Biochemist: The target is sophorolipid acetyltransferase from Starmerella bombicola, and the binder is a nanobody. Each chain is numbered sequentially as shown.
Target: MVVNSSKDPQNKGMTPRKEIDQEMVSWAKKNLKNTPGNENYEKMVSGVPYNPYDPDLMFRALATSEKVREFNTIASESRTFESNHAAYIKKVEILKDTFGQTKDIVWLTAPFSVDFGFNISVGEHFYANFNVCFLDSAPIIFGDEVIVGPNTTFVTATHPISPEKRARRIVYALPIKVGNNVWIGANVTVLPGVTIGDGSTIAAGAVVREDVPPRTVVGGVPARILKHIPEEDPDEAEGEELEFLLPVEMNVNTANQKV
Starting nanobody: QVQLQESGGGLVQPGGSLRLSCIASGRTLDDFTIGWFRQVPGKERTFVSGIRWIDGDTYYVNSVKGRFTISRDRAKNTVYLQMNSLKPEDTAVYYCAAMEMFSREGYWGQGTQVTVSS

Here is the predicted structure of the unmutated complex.
């Protein structure tokens, strides 16, 4: 996790921040709907210790759990195209109402779990399989064309590793950022504060505790780089035959001329 | 099971005041936080203010701090929201809600309309 570059090295990204992240706060207020309008929320999205017993948070979590329960229990009544389509439409409407930000195309296969919903932002063509869990005490931000396998968990909420600090009820969260065109496999855990670069693949079963560079396959516990994904020619290698001037031909014509 | 009944809404001019009441019945409230939410048609309910029943600790959304005051009367099982310096943007249906800490048991009232208009 890149967090170790500016924080306590022993704590490797598990260190709470001390200052409000004004850029993240401004982004969240502008882009995420249904967020709390208080100082506690500003701490929450900044990685600063916050009050998890804030009534605004508690009532929002309750409201979200009711929406998620409805999504998870909708079924087609008669297995006709009309009833299947109506169920699909209703599920998509609930997703767009639950997440803080969506685009036009969003889908999850039921069931799923969230803490709040309002800290989740997805790009266009977001698809997740069943049993995906979003612990969105801080923002979880996805780019376009992200695919998430079943039973994968995104964890932003965390506690200090020090038992003395935990006894003081210290809770904080670090955001997760996922780029465009990322494929996250089944049974993956993404830990607080991780950034996954564009075009990368997370192998099934991985525990991702550090940032993943773009166009990279990672896997394992803890996840490590397995390979890099080379860029492909968009013309798909139809290619054209190119004339190539040989040095002999140029040398004969260019003994006293330009090369 | 907790039942909540709101009252005190109405029509008021900008700069005016209203006091909302929420009477709770059915159970003791010792483990509950009682809150006010408001809803404008076509939008979700948003938090306004809350009070933790046992100790009276209070919470406010920034847009109402200094204008609204939440309080409780333990003898009457009632929560009040005193709304002063009302603005047109305060127009909404106001809902009382009760939530038990940690159990996620939650209850909503039926709402009372507040309209701030000249």
The structures are computed, and so is every effect on binding, which comes from how a structure prediction model rates the interface; nothing here is measured. Take a design with three changes in CDR3: A to M at position 98, F to M at position 102 and G to L at position 106. How does it compare with the start?

Structural biologist: It is predicted to bind worse, so the start remains the running best. There, A98 only grazes the target's F59, G106 only grazes its L62, and F102 has no steady contact. The model places none of the three new side chains with confidence. Perhaps the bulkier residues fit poorly where small ones sat, but the changes came together and none can be singled out.

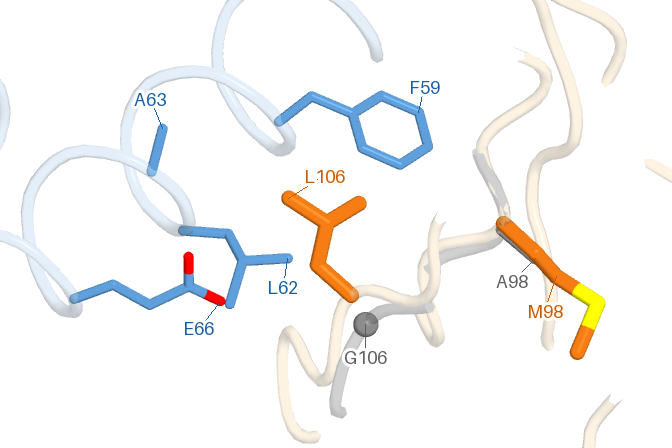
Close-up of A98M and G106L laid onto the earlier design's pose, with old side chains gray, new ones orange and the target's F59, L62, A63 and E66 blue. Throughout, dashed lines are the polar contacts of just the one model drawn; only those that persist from model to model count as bonds in the text.

Biochemist: Next, Y to D at position 59 in CDR2, with A to L at position 98 and F to Y at position 102 in CDR3.

Structural biologist: The predicted effect is negative, and the start stands. Y59 rests against the target's P55 in the starting model; D59 has no reliable placement, nor do L98 and Y102. One plausible factor is charge: D59 brings a negative group to a region that holds the target's D54 and D56. The two CDR3 changes may share the blame.

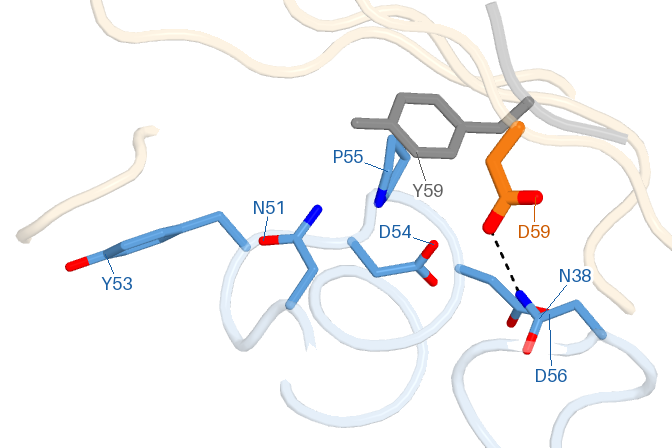
Close-up of Y59D with the target's N38, N51, Y53, D54, P55 and D56.

Biochemist: Now a single change to the start, T to V at position 33 in CDR1.

Structural biologist: It is predicted to be tolerated, with binding about the same, and it isn't carried forward. T33 touches the target's P55. V33 keeps that contact and also reaches the target's M58 and F59. The contacts don't explain why this wider nonpolar contact brings no computed gain.

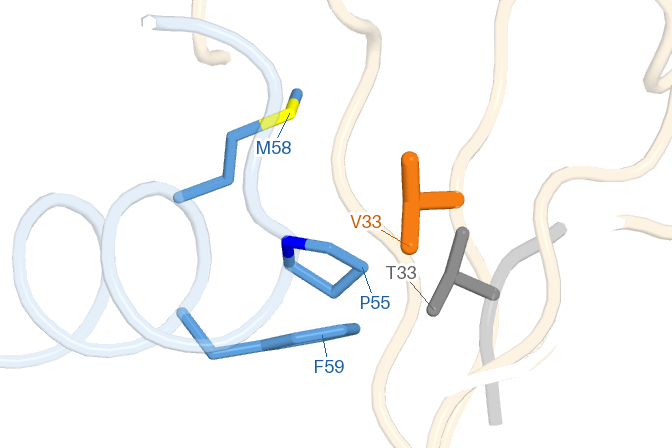
Close-up of T33V with the target's P55, M58 and F59.

Biochemist: What about I at position 33 instead, together with I to L at position 34, also in CDR1, and M to V at position 99 in CDR3?

Structural biologist: The predicted effect is close to neutral, so the start is kept. M99 begins with contacts to the target's M58, F59 and L62, T33 with P55, and I34 with nothing steady. All three replacements are nonpolar, which may be why the set is tolerated. Their positions are uncertain in the model, though, and opposing effects could be hidden in the total.

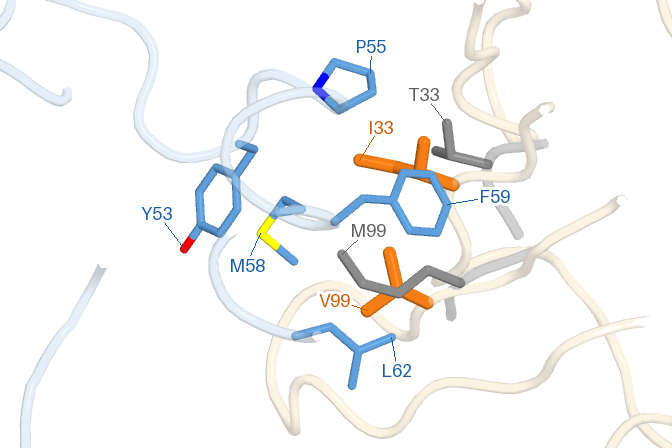
Close-up of T33I and M99V with the target's Y53, P55, M58, F59 and L62.

Biochemist: Another single change: G to Q at position 35, at the end of CDR1.

Structural biologist: This one is computed to be unfavorable, and the start stays in place. G35 has only a marginal contact with the target's F59, and the model gives no dependable position for Q35. A likely reason is size: glycine has no side chain, so Q must find room where none was needed.

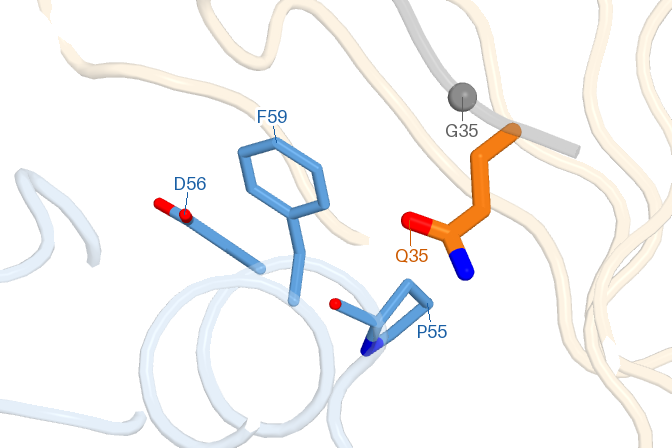
Close-up of G35Q with the target's P55, D56 and F59.

Biochemist: Back to position 59, with Y to K, plus A to M at position 97 and E to I at position 100, both in CDR3.

Structural biologist: The design is predicted to bind worse than the start, which is retained. Y59 contacts the target's P55 and A97 contacts its F59, while E100 has no steady partner. None of the new side chains is confidently placed. K59 gives up an aromatic ring beside a proline, which may contribute, but M97 or I100 could matter as much.

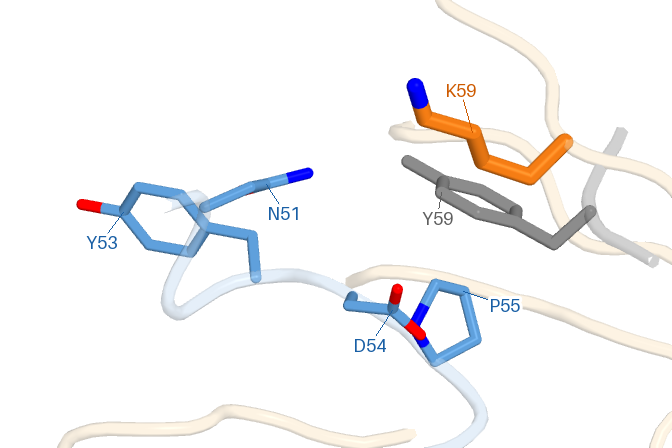
Close-up of Y59K with the target's N51, Y53, D54 and P55.

Biochemist: And T to K at position 33, with F to I at position 102 and R to H at position 104 in CDR3?

Structural biologist: That combination is predicted to diminish binding, so it is dropped. T33 sits on the target's P55, R104 brushes its L62 and S65, and F102 makes no lasting contact. The model is unsure of all three replacements. A charged K33 seems a poor match for a proline, though this trial can't separate it from the CDR3 changes.

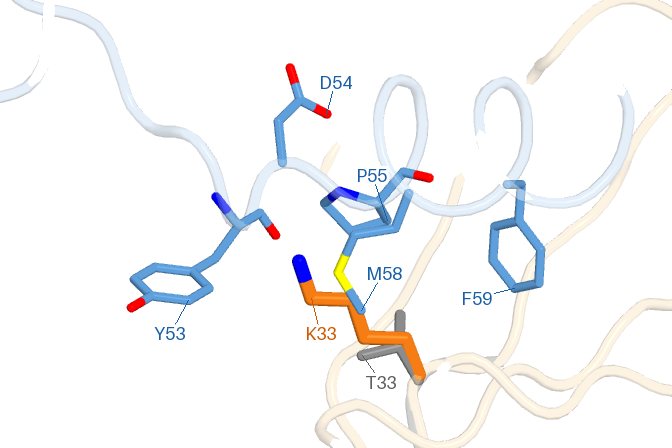
Close-up of T33K laid onto the earlier design's pose, with the target's Y53, D54, P55, M58 and F59.

Biochemist: Try Y to Q at position 59, A to K at position 98 and E to S at position 100.

Structural biologist: Binding is predicted to be about the same, and the start remains the reference. Y59's contact with the target's P55 and A98's slight touch on its F59 can't be traced in the new design, because Q59, K98 and S100 lack confident positions. Q59 is polar but uncharged, which might make it easier to accommodate than D or K. The contacts themselves don't settle it.

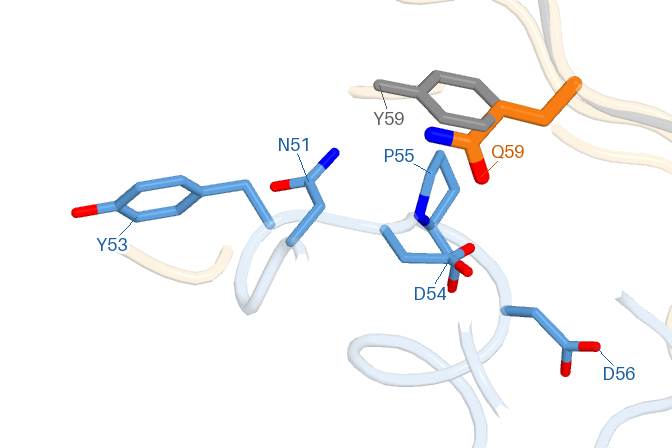
Close-up of Y59Q laid onto the earlier design's pose, with the target's N51, Y53, D54, P55 and D56.

Biochemist: Then G to P at position 106 in CDR3, alone.

Structural biologist: It is computed to be unfavorable, and the start holds. G106 barely meets the target's L62, so little direct contact was at stake. Proline is far more rigid than glycine, and that may disturb the loop; the model does not place P106 reliably.

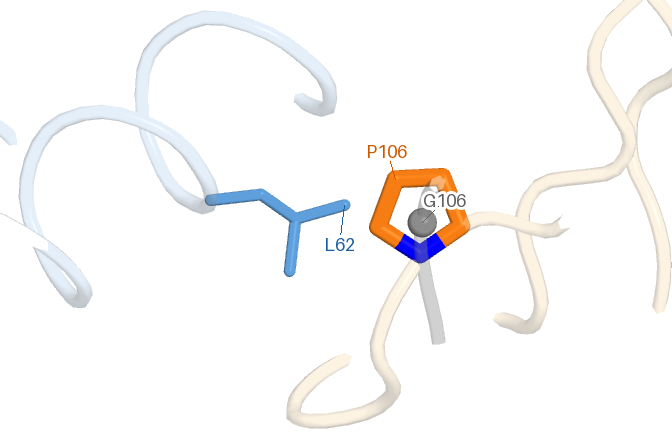
Close-up of G106P with the target's L62.

Biochemist: Next, Y to F at position 59, A to V at position 98 and M to L at position 99, all on the start.

Structural biologist: The predicted effect is positive, and this design becomes the running best. F59 in the binder keeps the target's P55 and adds D54. L99 holds the target's M58 and F59 but gives up L62, and V98 loses A98's faint touch on F59. Elsewhere, the binder's T33 now also meets M58, and its R52 meets Y53. The nonpolar swaps may suit this largely nonpolar patch, but their shares of the gain are unknown.

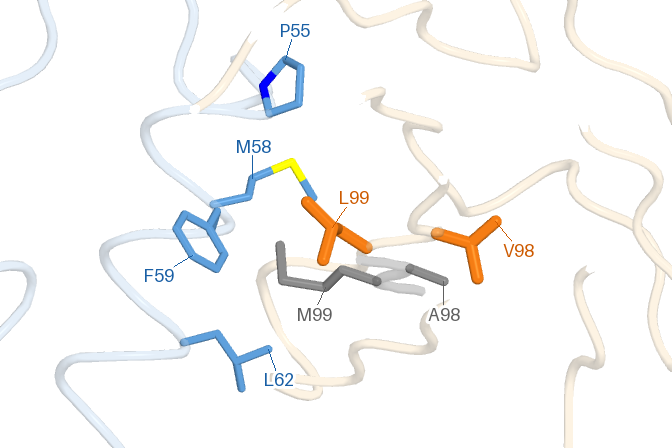
Close-up of A98V and M99L with the target's P55, M58, F59 and L62.

Biochemist: On that new running best, D to T at position 57 in CDR2, L to K at position 99 and G to T at position 106.

Structural biologist: Binding is predicted to be far worse, so all three are discarded. L99 covers the target's M58 and F59, whereas D57 and G106 only skim N51 and L62. No replacement has a trustworthy position. Putting a charged K99 against two nonpolar residues is a reasonable suspect, not an isolated cause.

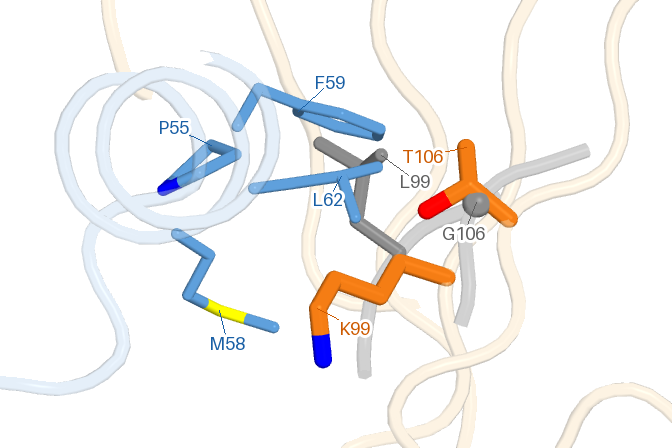
Close-up of L99K and G106T with the target's P55, M58, F59 and L62.

Biochemist: What if the binder's F59 alone becomes A?

Structural biologist: The change is predicted to be damaging, and F59 is kept. That ring contacts the target's D54 and P55; A59 is not confidently positioned. Alanine is much smaller and has no ring, so lost contact surface is the likely explanation.

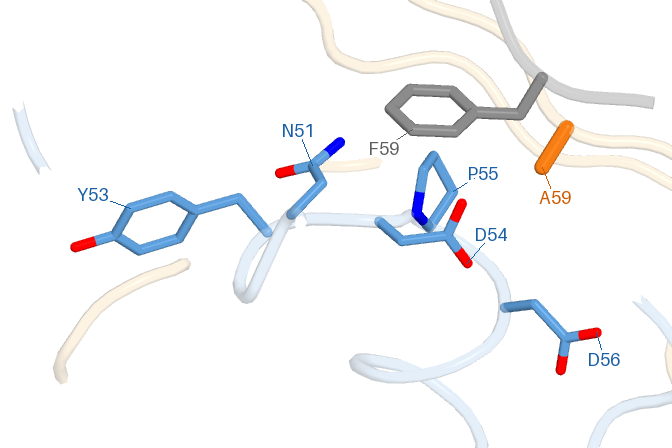
Close-up of F59A in the binder with the target's N51, Y53, D54, P55 and D56.

Biochemist: And F to R at the same position, again alone?

Structural biologist: It is predicted to bind far worse, and the running best is unchanged. The starting contacts are the same, with the target's D54 and P55, and R59 has no dependable pose. A positive charge near D54 might have looked attractive, but any such benefit apparently doesn't make up for the lost aromatic ring.

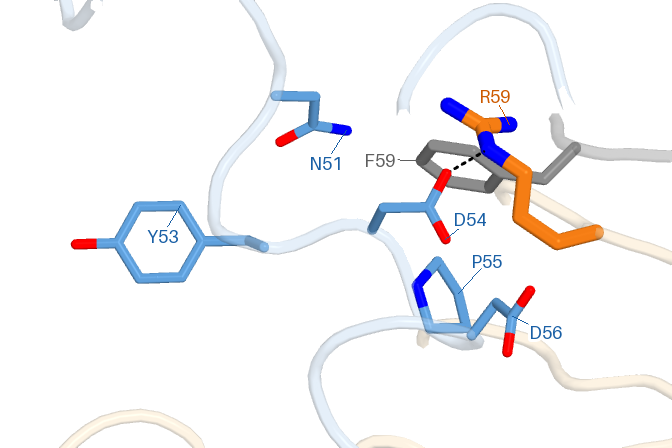
Close-up of F59R in the binder with the target's N51, Y53, D54, P55 and D56.

Biochemist: Now three in CDR3: L to W at position 99, M to F at position 101 and E to I at position 105.

Structural biologist: The predicted effect is strongly negative, and none is carried forward. L99 lies on the target's M58 and F59, M101 on M58, and E105 just reaches L62. The model can't settle the new side chains. W99 and F101 are nonpolar but bulky, so crowding is possible; which change does the harm remains open.

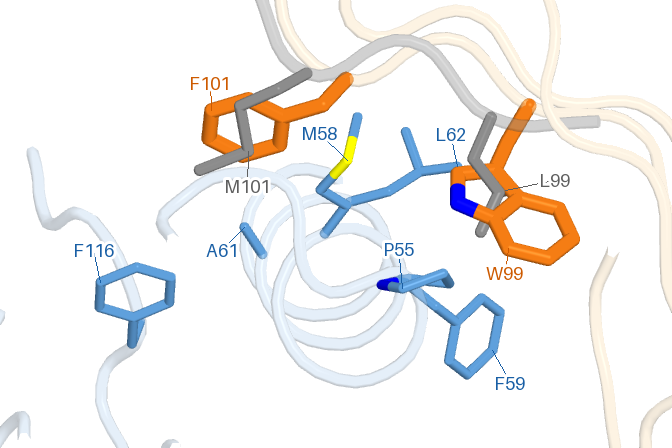
Close-up of L99W and M101F with the target's P55, M58, F59, A61, L62 and F116.

Biochemist: Consider T to L at position 33, G to P at position 50 in CDR2 and F to W at position 59.

Structural biologist: This design is also predicted to be far worse, and the running best stays. T33 touches the target's P55 and M58, G50 grazes P55, and the binder's F59 meets D54 and P55. All three replacements are poorly defined in the model. Each is larger than what it replaces, so the fit around P55 may suffer, but no single change can be held responsible.

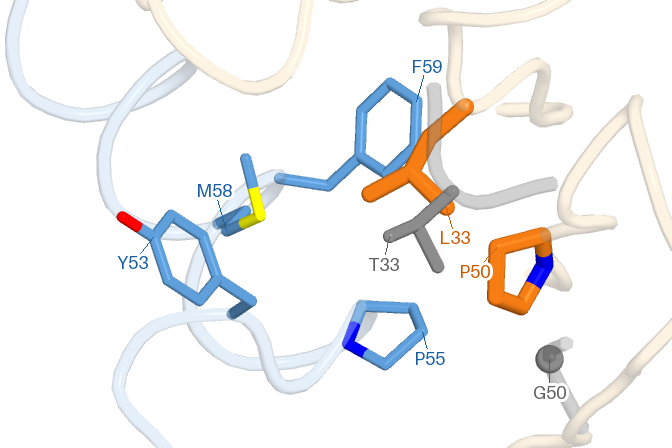
Close-up of T33L and G50P with the target's Y53, P55, M58 and F59.

Biochemist: One change in CDR2 next: R to I at position 52.

Structural biologist: It is predicted to boost binding by a large margin, and it becomes the running best. R52 and I52 both contact the target's Y53, but I52 does so without a charge, which may suit that aromatic neighbor better. The pose also shifts: the binder's N62 gains a backbone-to-backbone hydrogen bond with G37, K65 a salt bridge with E39, and A97 a contact with F59.

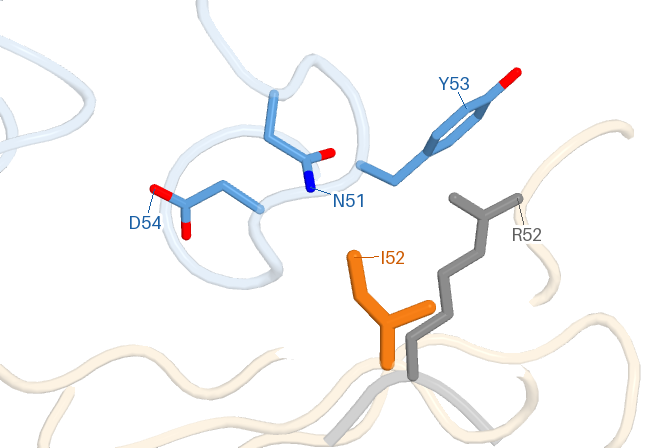
Close-up of R52I with the target's N51, Y53 and D54.

Biochemist: On top of that, T to V at position 33, I to V at position 34 and G to Q at position 106.

Structural biologist: The trio is computed to be favorable, and it replaces the running best. V33 loses the hydrogen bond from T33's side chain to the backbone of the target's Y53 but keeps P55 and M58. V34, like I34, barely reaches P55. Q106 gains contact with the target's L62, which G106 lacked. That added contact may help, though the three changes weren't separated.

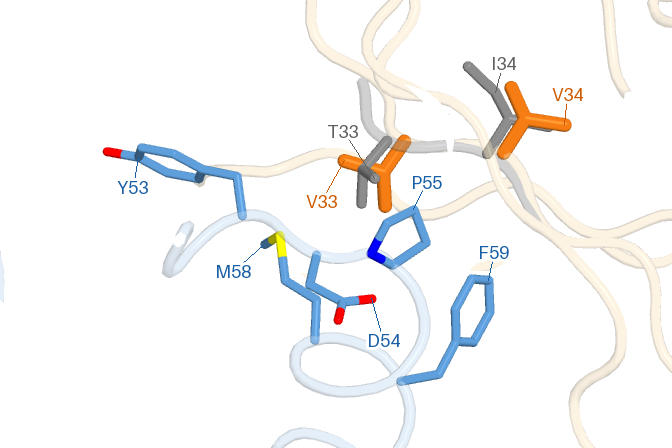
Close-up of T33V and I34V with the target's Y53, D54, P55, M58 and F59.

Biochemist: Which design is the overall best, then?

Structural biologist: That last one. It carries V33, V34, I52, F59, V98, L99 and Q106, and it is predicted to bind far better than the start, with a confidently modelled interface.
Final nanobody: QVQLQESGGGLVQPGGSLRLSCIASGRTLDDFVVGWFRQVPGKERTFVSGIIWIDGDTFYVNSVKGRFTISRDRAKNTVYLQMNSLKPEDTAVYYCAVLEMFSREQYWGQGTQVTVSS

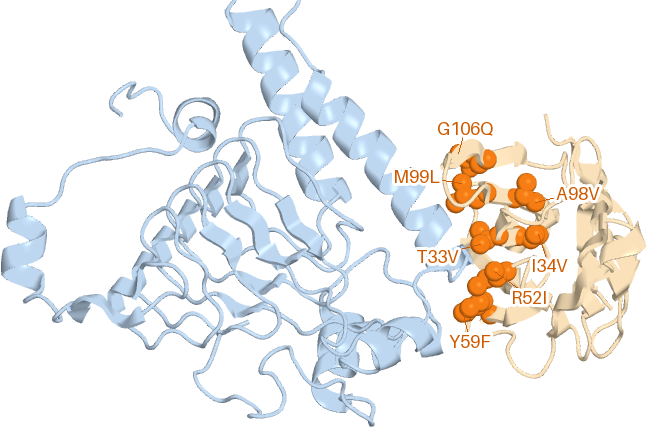
The whole final complex, target pale blue and binder pale orange, with the side chains that differ from the start as orange spheres.

Biochemist: So what does this target want from a binder?

Structural biologist: The predictions favor a mostly nonpolar surface over the target's Y53, P55, M58, F59 and L62. The clearest lesson is at position 52, where I alone beats R by a wide margin. Position 59 favors F: changing it to A or R alone is unfavorable, and D, K and W appear only in losing combinations. Q59 was tolerated in a mixed set, so polarity there isn't ruled out.

At position 99, a medium-sized nonpolar side chain such as L or M looks suitable; K and W are suspect, but never tested alone. V is a sound choice at position 33, tolerated alone and present in the final design, while K and L there fell within losing sets. Keep G35, since Q alone is unfavorable. Avoid P at position 106; Q is promising, but its gain came with other changes.

The supporting contacts deserve protection too: the binder's F37 and W108 against the target's F59, F47 against P55 and D56, N62 with G37, and K65 with E39. Whether any of this holds in a real complex is still unknown.